# Colicin D immunity domain vs a nanobody: working through the substitutions

The target is a colicin D immunity protein domain-containing protein from a Gammaproteobacteria bacterium.

Target sequence: MITINLRESLIDLLRIIASVDEQLNYEKRVPIENVLDELICGWFDDLYNPNTTLFETAFNSQERRELDRFNYFFEKYVESIPDSPKLIDLQTSDEWKKIQSLANDTINKCGWDE

Starting nanobody, numbered sequentially along the chain: QVQLVESGGGLVQPGGSLRLSCAASGFKLRLTRVGWFRQDPGKEREFVAALIGISKYTAYADSVKGRFTISRDNAKNTLYLQMNNPKPEDTAVYYCARKSGFSSLDDADGYAYWGQGTQVTVSS

Computed backbone of the complex, before any changes:
């Protein structure tokens, strides 16, 4: 049985979103059909559930405000793209680069850059 | 609040067709992993089909491949199951469900949100 650490898993997902190299490395390590689905479903289905006790225990109020800001823009971005996008097409787009930059900014503001 | 409401069940003859609908509220289907399960009385829920997120990757149980099609209408936030050439063994209550966590797509225990179900009866 794999125990999921919400805090570590969410921060790791943000690091993958923030970096083209990490997205490519993730693609190599996991038997998944679409890296973008794993990033999106990982965020919205699995990890970003801000109204739960588990989430409020995992992140302090400042961290939760920064994650909420990232979520607002990430959701807007995902709503704007068509179904069945390819990762390589996204990685060359200005819109995805802004999401990557925002993920990196969130990491820095929360002190998660190690 | 997350809600899933199935509709469209009923009586269908073998070789006919029926389309089930699942209206979702409180979340966006295209951002999630969702699927259809079915259950005979006294038996465990059986995986039918799943549709994943923005890629629209689909998976089907072997027993329904080539006959059933899962699809989604993003504007209506509604999941569909098109049932072509149904057989008497397809008679069941059909449920739509939303996955939570990292289990297999076909593992009912990995689905946290369920509708109340819709009955499909295929006449013999």
């Amino acid at each position: 049985m794999i125990t999921i650490n919400l805090r570590e898993s969410l921060i790791d997902l943000l690091r993958i979103i923030a970096s083209v190299d990490e997205q490519l490395n993730y693609e190599k390590r996991v038997p998944i059909e679409n890296v973008l689905d794993e990033l999106i479903c990982g965020w919205f289905d699995d990890l970003y559930n801000p109204n739960t006790t588990l989430f409020e225990t995992a992140f302090n109020s400042q961290e939760r405000r920064e994650l909420d800001r990232f979520n607002y823009f990430f959701e807007k971005y995902v709503e704007s793209i068509p179904d069945s996008p390819k990762l390589i097409d996204l990685q060359t787009s200005d819109e995805w680069k802004k999401i990557q930059s925002l993920a990196n900014d969130t990491i820095n503001k929360c002190g998660w850059d190690e | 609040q997350v809600q899933l409401v199935e509709s469209g069940g009923g009586l269908v003859q073998p070789g006919g067709s029926l389309r089930l609908s699942c209206a979702a509220s409180g979340f966006k289907l295209r951002l999630t992993r969702v699927g259809w399960f079915r259950q005979d009385p006294g038996k465990e829920r059986e995986f039918v089909a799943a549709l994943i997120g923005i890629s629209k990757y689909t998976a089907y149980a072997d027993s329904v491949k080539g006959r059933f099609t899962i699809s989604r209408d993003n504007a209506k936030n509604t999941l569909y199951l098109q049932m072509n050439n149904p057989k008497p063994e397809d008679t069941a209550v059909y449920y739509c469900a939303r996955k939570s966590g990292f289990s297999s797509l076909d593992d009912a225990d990995g689905y946290a949100y369920w509708g109340q179900g819709t009955q499909v009866t295929v006449s013999s």

Nothing here comes from a lab measurement: the structures are computed, and each effect is called from the interface score that a structure prediction model gives.

## 1. S55T/Y57I

It would seem that S55T/Y57I leaves predicted affinity for the target where it was. Both positions are in CDR2. In the working design, S55 packs against target N34, its backbone hydrogen-bonds to target D37 and S84, and its side chain adds another hydrogen bond to D37. Y57 packs on target E33. The mutant's own contacts can't be read with confidence. Threonine keeps serine's hydroxyl, which may be why little changes. The starting nanobody remains the working design.

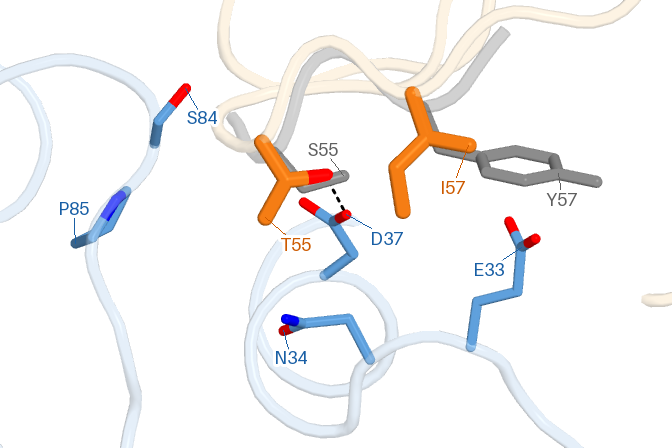
Close-up of S55T and Y57I near target E33, N34, D37, S84 and P85, with the old side chains gray, the new ones orange and the target's residues blue. Each close-up shows one of several predicted models, with close polar atoms joined by dashes; the text follows the consensus of the predictions, so the two can differ.

## 2. R33Y/S55N/F102Y

Basically, R33Y/S55N/F102Y pushes predicted binding downward. R33, in CDR1, forms salt bridges with target E38, D45 and D46, and also packs on C41. S55 holds its hydrogen bonds to target D37 and S84, while F102 in CDR3 packs on target I4 and D46. The model gives no trustworthy placement for the three new side chains. A likely contributor is R33Y, since tyrosine has no positive charge to offer that acidic cluster, but three substitutions came together and none can be singled out. None is kept.

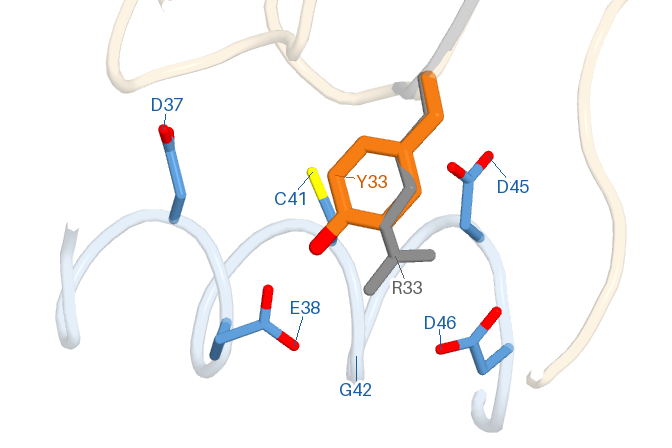
Close-up of R33Y, laid onto the earlier design's pose, near target D37, E38, C41, G42, D45 and D46.

## 3. T32V/S55N

With T32V/S55N, predicted binding weakens. T32 is a CDR1 residue that packs on target D45, and S55 is the CDR2 serine bonded to target D37 and S84. Contacts in the mutant are too uncertain to compare. Asparagine is polar but bulkier than serine and lacks its hydroxyl, so it may not fit the same bonds; that is an inference, and T32V changed at the same time. The working design stays as it was.

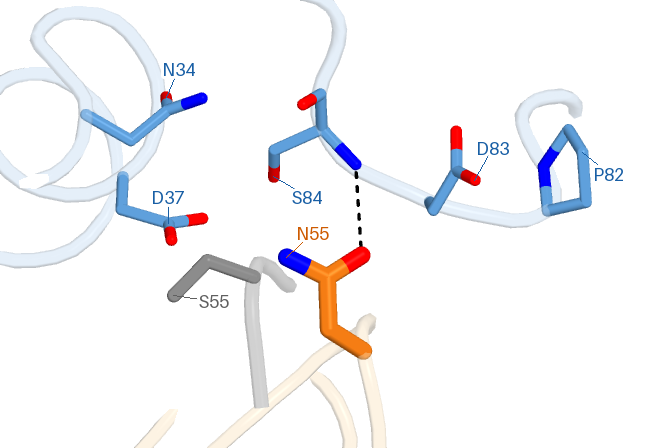
Close-up of S55N near target N34, D37, P82, D83 and S84.

## 4. K28T/T32V

K28T/T32V appears to improve predicted binding to the target. Both substitutions are in CDR1. K28 packs on target E79 and forms a salt bridge with it; T28 gives that up and hydrogen-bonds to target E75 instead. V32 packs on target D45 just as T32 did. On paper, swapping a salt bridge for a hydrogen bond doesn't look like a gain, so the contacts don't explain this result. T32V also sat in the previous mutant, so it isn't harmful in every combination. Both substitutions are carried forward.

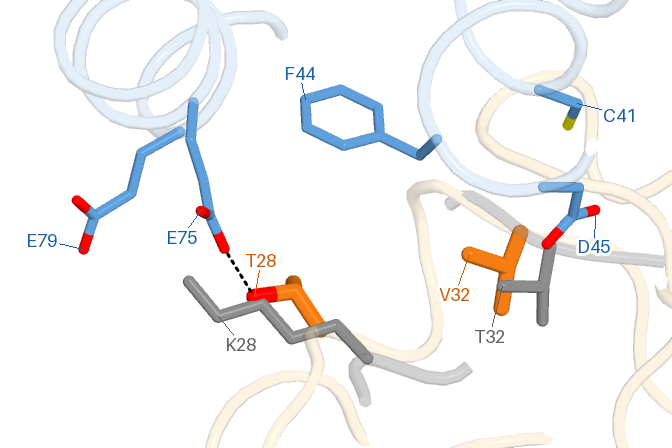
Close-up of T32V and K28T near target C41, F44, D45, E75 and E79.

## 5. I52V/F102Y

Scoring I52V/F102Y suggests better predicted binding to the target. I52 is in CDR2 and packs on target D37, and the slightly smaller V52 does the same. In CDR3, F102 packs on target I4 and D46, while Y102 keeps only D46. One contact is lost and none is gained, so the contact list doesn't account for the improvement, and the two substitutions can't be separated. Both go into the working design.

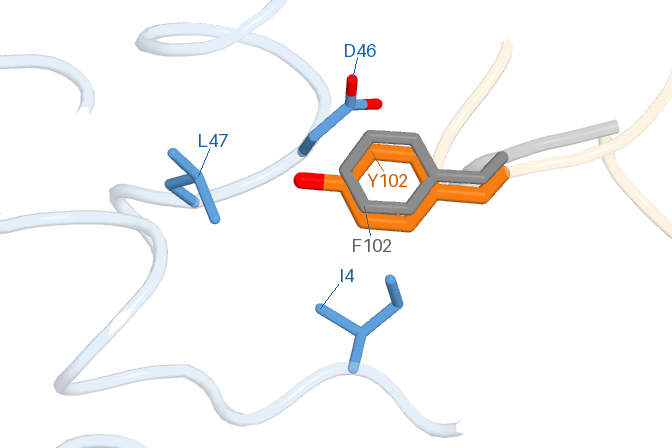
Close-up of F102Y near target I4, D46 and L47.

## 6. T28I/S100G/Y102P

Against the target, the T28I/S100G/Y102P form is predicted to perform better than the working design. In CDR1, T28's hydrogen bond to target E75 gives way to I28 simply packing on that residue. In CDR3, position 100 grazes target D45 both before and after. Y102 packs on target D46, whereas P102 makes only slight contact with I4 and D46. Again, the visible contacts get lighter while the prediction improves, so they offer no clear reason. All three substitutions are carried forward.

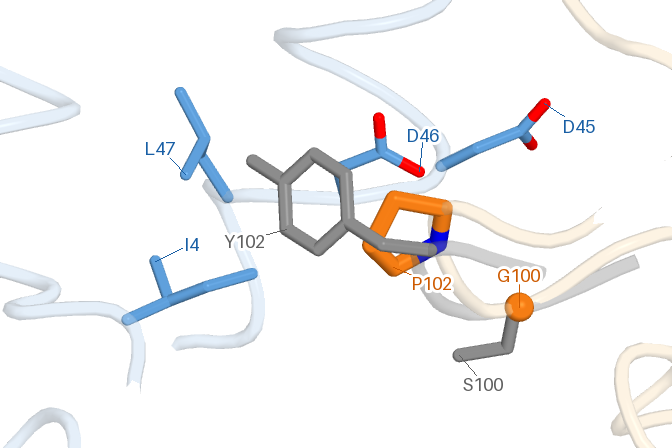
Close-up of Y102P and S100G near target I4, D45, D46 and L47.

## 7. S55R/P102A

It would seem that S55R/P102A leaves predicted affinity for the target much lower. S55 still packs on target N34 and hydrogen-bonds to D37 and S84 through its backbone, with a side-chain bond to D37 as well. P102 only grazes target I4 and D46. Neither replacement gets a reliable placement. Arginine is far larger than serine, so crowding at position 55 is a plausible cause, though P102A can't be cleared. Both are dropped.

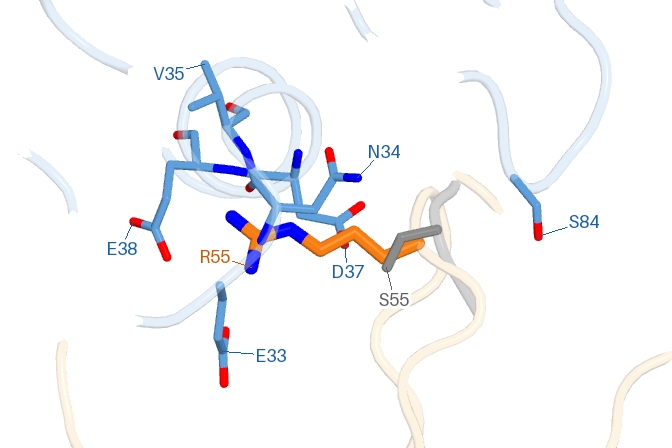
Close-up of S55R, laid onto the earlier design's pose, near target E33, N34, V35, D37, E38 and S84.

## 8. R98A/G100Y

Basically, R98A/G100Y pushes predicted binding a long way downward. Both positions are in CDR3. The side chain of R98 hydrogen-bonds to the backbone of target F44 and forms a salt bridge with target D45; G100 makes only slight contact with D45. The mutant's interface isn't modelled confidently. Alanine has neither the charge nor the polar group to replace what arginine does, which probably matters here, but G100Y also puts a bulky ring where there was no side chain. The working design is unchanged.

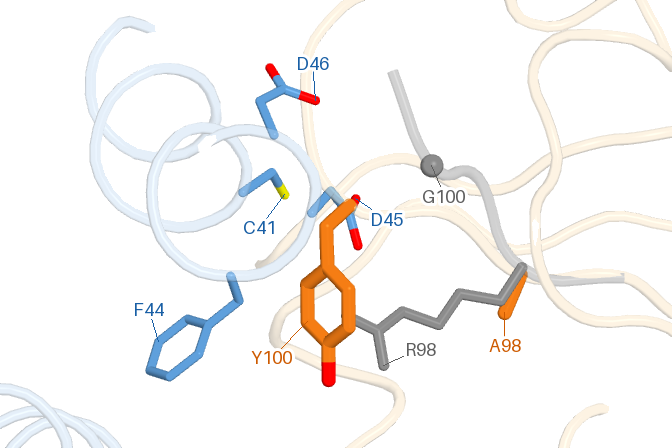
Close-up of G100Y and R98A, laid onto the earlier design's pose, near target C41, F44, D45 and D46.

## 9. G100D/G101T

With G100D/G101T, predicted binding weakens sharply. These neighbouring CDR3 glycines lie close to acidic residues of the target: G100 lightly touches D45, and G101 lightly touches D45 and D46. No dependable contacts can be read for D100 or T101. Bringing a negative charge next to two aspartates should be unfavourable, which fits the drop, although G101T was made in the same step and may share the blame. Both glycines stay.

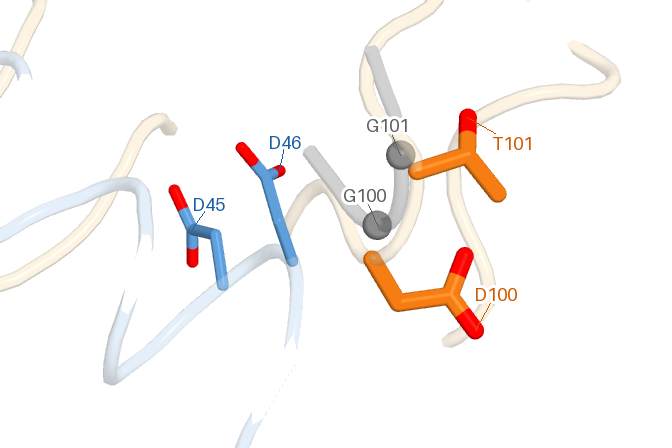
Close-up of G101T and G100D near target D45 and D46.

## 10. K56G/P102S

K56G/P102S appears to impair predicted binding to the target. K56, in CDR2, packs on target D83, and G56 has no steady contact with the target at all. In CDR3, P102 grazes target I4 and D46, while S102 touches only D46, and lightly. The loss of a positively charged side chain beside an aspartate is the more visible change, so it may be the larger part of the effect, but the pair wasn't split. K56 and P102 are retained.

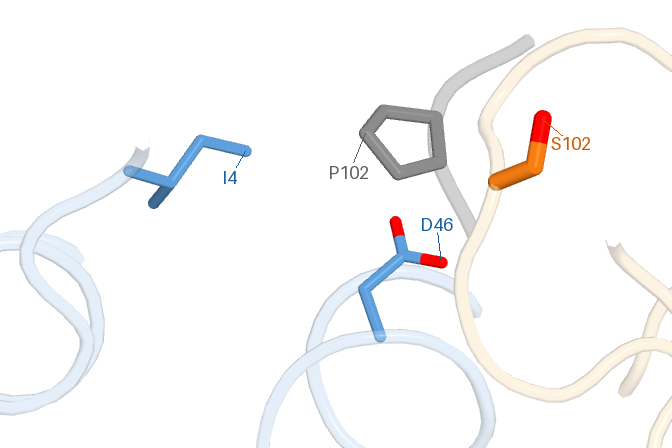
Close-up of P102S near target I4 and D46.

## 11. R30G/L31D

Scoring R30G/L31D suggests far poorer predicted binding to the target. Both residues are in CDR1. The side chain of R30 hydrogen-bonds to the backbone of target V78 and I81 and forms a salt bridge with target D83. L31 packs into a greasy patch made by target I40, F44 and V78. The new contacts can't be trusted. A charged aspartate is a poor match for that hydrophobic patch, and glycine can't replace arginine's bonds; either could be behind the result. Neither substitution is kept.

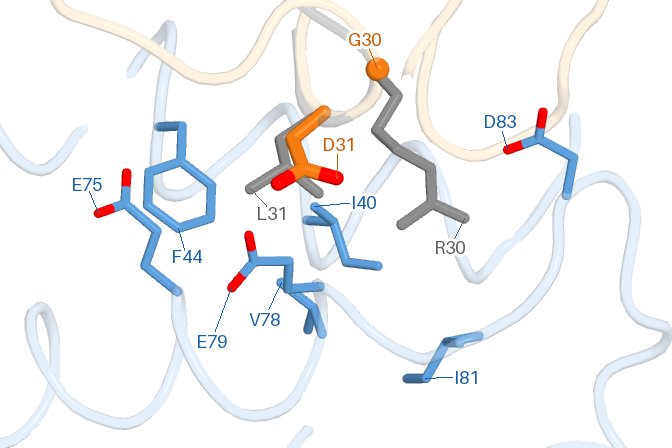
Close-up of L31D and R30G, laid onto the earlier design's pose, near target I40, F44, E75, V78, E79, I81 and D83.

## 12. V32I/S55G/K56Y

Against the target, the V32I/S55G/K56Y form is predicted to perform far worse than the working design. V32 in CDR1 packs on target D45. In CDR2, S55 is hydrogen-bonded to target D37 and S84, and K56 packs on target D83. The model is unsure where all three replacements sit. Glycine has no side chain to make serine's extra bond to D37, which may contribute, as may the loss of lysine's charge near D83. Nothing is carried forward.

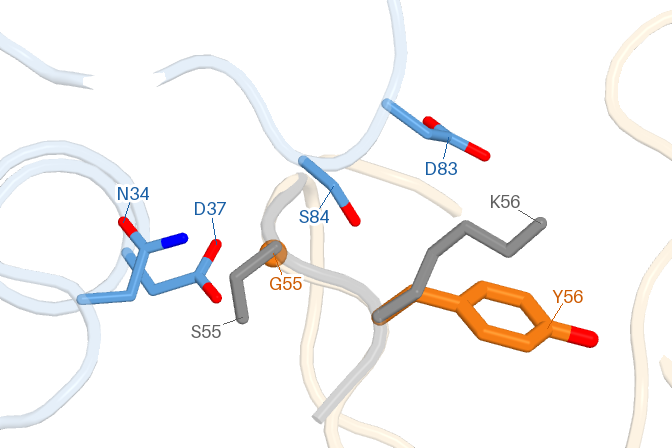
Close-up of S55G and K56Y near target N34, D37, D83 and S84.

## 13. V52I/K99F/G100S

It would seem that V52I/K99F/G100S leaves predicted affinity for the target lower. V52I restores the original CDR2 residue, and I52 packs on target D37 as V52 does. In CDR3, position 99 grazes target D45 as lysine or phenylalanine, while S100 lightly touches D46 as well as D45. Elsewhere, the binder's I54 stops packing on target D83. K99F removes a positive charge close to an aspartate, which may hurt, but the contacts shift too little to settle it. The working design holds.

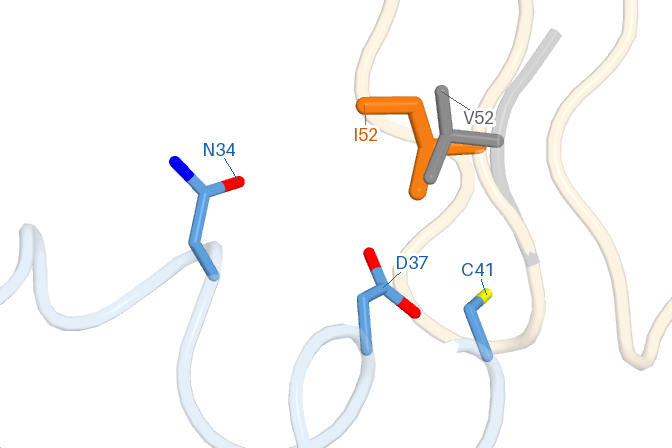
Close-up of V52I near target N34, D37 and C41.

## 14. L31W/Y57N

Basically, L31W/Y57N pushes predicted binding steeply downward. L31 is the CDR1 leucine packed on target I40, F44 and V78. Y57 in CDR2 has no steady contact with the target in the current working design. Neither new residue is placed reliably. Tryptophan is hydrophobic but much bigger than leucine, so it may simply be too large for the patch. With Y57 contributing so little contact, position 31 is the likelier source of trouble, though that isn't isolated. Both substitutions are dropped.

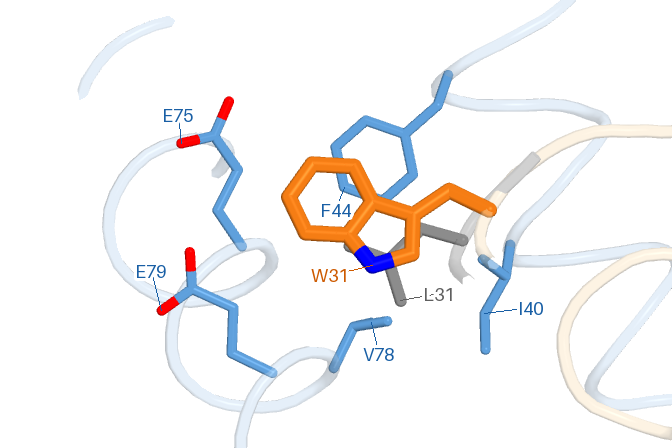
Close-up of L31W near target I40, F44, E75, V78 and E79.

## 15. L31Y/R33D

With L31Y/R33D, predicted binding weakens severely. Two well-connected CDR1 residues change at once: L31 on the hydrophobic patch of target I40, F44 and V78, and R33, which has salt bridges to target E38, D45 and D46. The mutant's contacts are too uncertain to read. R33D replaces a positive charge with a negative one facing three acidic residues, so repulsion is a reasonable inference. L31Y may add to the damage. L31 and R33 stay in the working design.

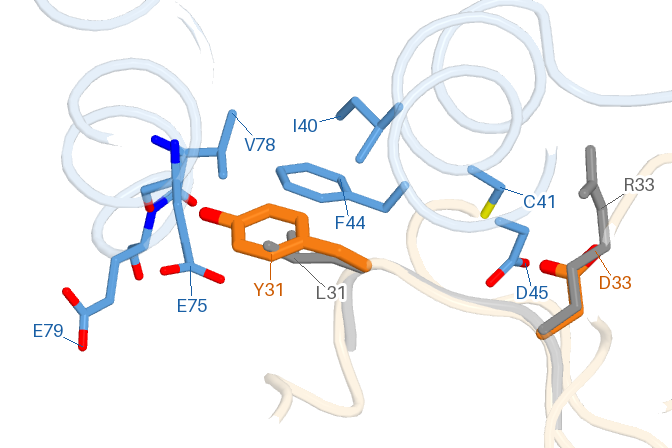
Close-up of L31Y and R33D, laid onto the earlier design's pose, near target I40, C41, F44, D45, E75, V78 and E79.

## 16. S55N/G100Y

S55N/G100Y appears to impair predicted binding to the target badly. S55 is the CDR2 residue hydrogen-bonded to target D37 and S84, and G100 is the CDR3 glycine that lightly touches target D45. Neither N55 nor Y100 has a dependable modelled position. Both are larger than what they replace, so poor fit is a fair guess at either site. Each substitution has now appeared in more than one weakened mutant, but always with company. The working design keeps S55 and G100.

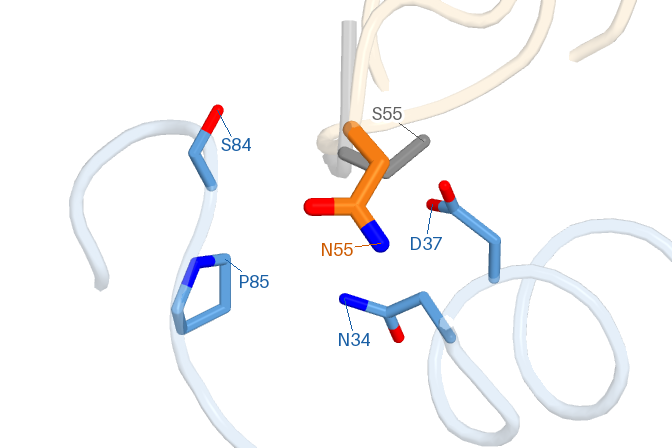
Close-up of S55N near target N34, D37, S84 and P85.

## 17. L31E/G100S

Scoring L31E/G100S suggests far poorer predicted binding to the target. L31 packs on target I40, F44 and V78 from CDR1, and G100 sits lightly against target D45 in CDR3. No firm contacts can be read for either replacement. Glutamate brings a negative charge to a hydrophobic patch, the same mismatch as aspartate at this position, and that probably accounts for much of the loss. G100S can't be ruled out as a contributor. Both are discarded.

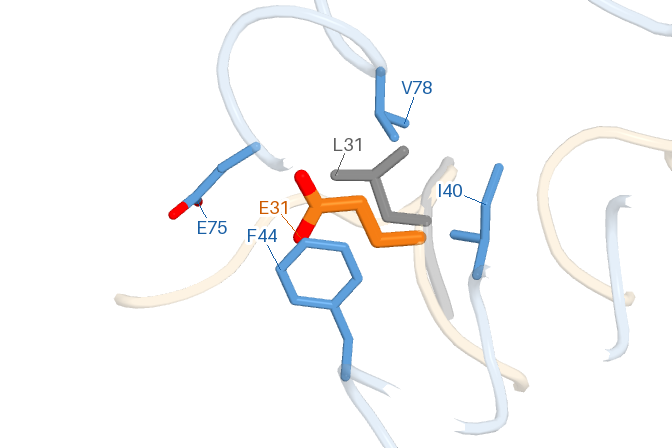
Close-up of L31E near target I40, F44, E75 and V78.

## 18. L31I/I54K

Against the target, the L31I/I54K form is predicted to perform better than the working design. In CDR1, I31 packs on target I40, F44 and V78 exactly as L31 did. The larger change is in CDR2. I54 packs on target I40, D83 and P85, while K54 packs on L36, I40, V78, I81 and D83, forms a salt bridge with D83, and hydrogen-bonds through its side chain to the backbone of V78 and I81. The backbone hydrogen bonds of residue 54 to D37 and S84 survive.

There is a price: R30 loses its hydrogen bonds to the backbone of V78 and I81, and S55 loses its backbone bond to S84 while gaining packing on P85. The new positive charge paired with D83 is the likeliest reason for the gain, though L31I came along with it. Both are carried forward.

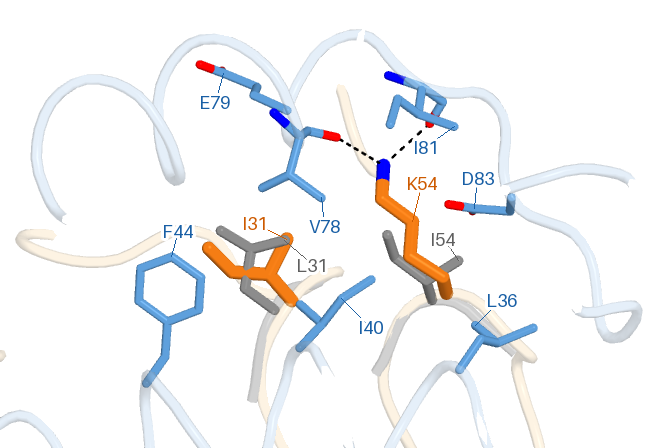
Close-up of I54K and L31I near target L36, I40, F44, V78, E79, I81 and D83.

## 19. Y57F/R98S

It would seem that Y57F/R98S leaves predicted affinity for the target far lower. Y57, in CDR2, barely reaches target N34. R98, in CDR3, forms a salt bridge with target D45 and hydrogen-bonds through its side chain to the backbone of F44. The replacements have no reliable placement. Serine is short and uncharged, so it can't replace that salt bridge, which makes R98S the likelier cause, though not a proven one. Neither substitution is kept.

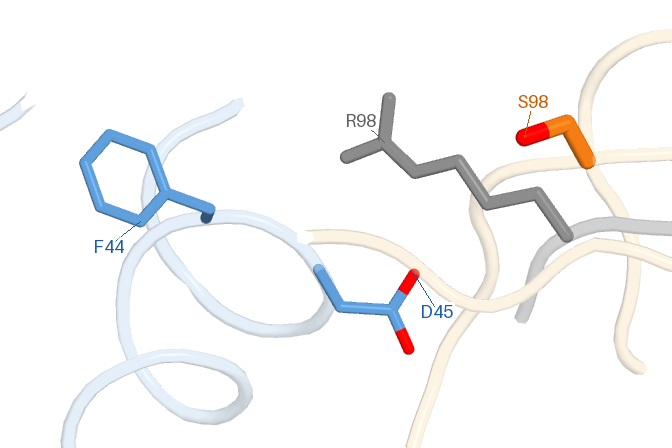
Close-up of R98S near target F44 and D45.

## The overall best design

The best design is the one reached with L31I/I54K. Relative to the starting nanobody it carries K28I, L31I, T32V, I52V, I54K, S100G and F102P, and it is predicted to bind far better.

Final nanobody: QVQLVESGGGLVQPGGSLRLSCAASGFILRIVRVGWFRQDPGKEREFVAALVGKSKYTAYADSVKGRFTISRDNAKNTLYLQMNNPKPEDTAVYYCARKGGPSSLDDADGYAYWGQGTQVTVSS

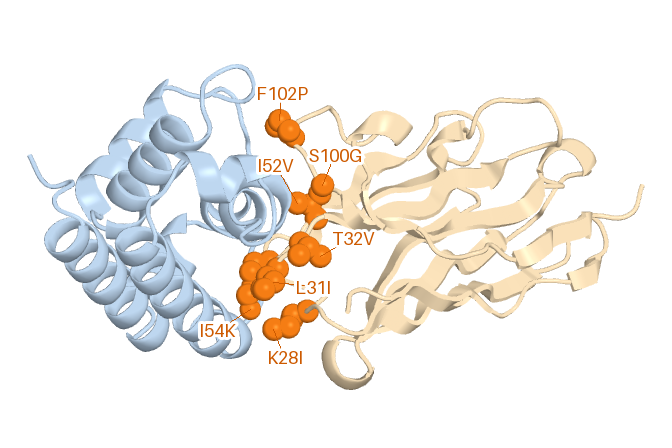
The whole final complex, with the target pale blue, the binder pale orange and the side chains that differ from the start shown as orange spheres.

## What this target wants from a binder

The predictions favor a binder that puts positive charge against the target's acidic residues and a mid-sized aliphatic side chain into its one greasy patch.

The charge is carried mainly by R33, facing target E38, D45 and D46, and by R98, facing D45. Every mutant that replaces either one is predicted to be weaker, always alongside another substitution. K54 and the framework residue R72 both form salt bridges with target D83, and K56 packs on it; replacing K56 with glycine or tyrosine coincides with weaker predicted binding. Avoid adding negative charge near D45 and D46, as G100D and R33D do.

The greasy patch is target I40, F44 and V78, met by position 31. Leucine and isoleucine both work there in the predictions, while aspartate, glutamate, tyrosine and tryptophan all appear in much weaker mutants. Avoid charge and large aromatic rings.

Position 55 seems to want a small side chain with a hydroxyl. Threonine came out level with serine, while asparagine, arginine and glycine appear only in weaker mutants. Position 100 looks best as glycine in the later designs, since serine, aspartate and tyrosine all coincide with losses there.

Some preferences have no clear explanation in the contacts. Isoleucine at 28, valine at 32 and 52, and proline at 102 all arrived in improved mutants, yet their contacts are no richer than those they replaced. Keep them as predicted preferences, not as rules.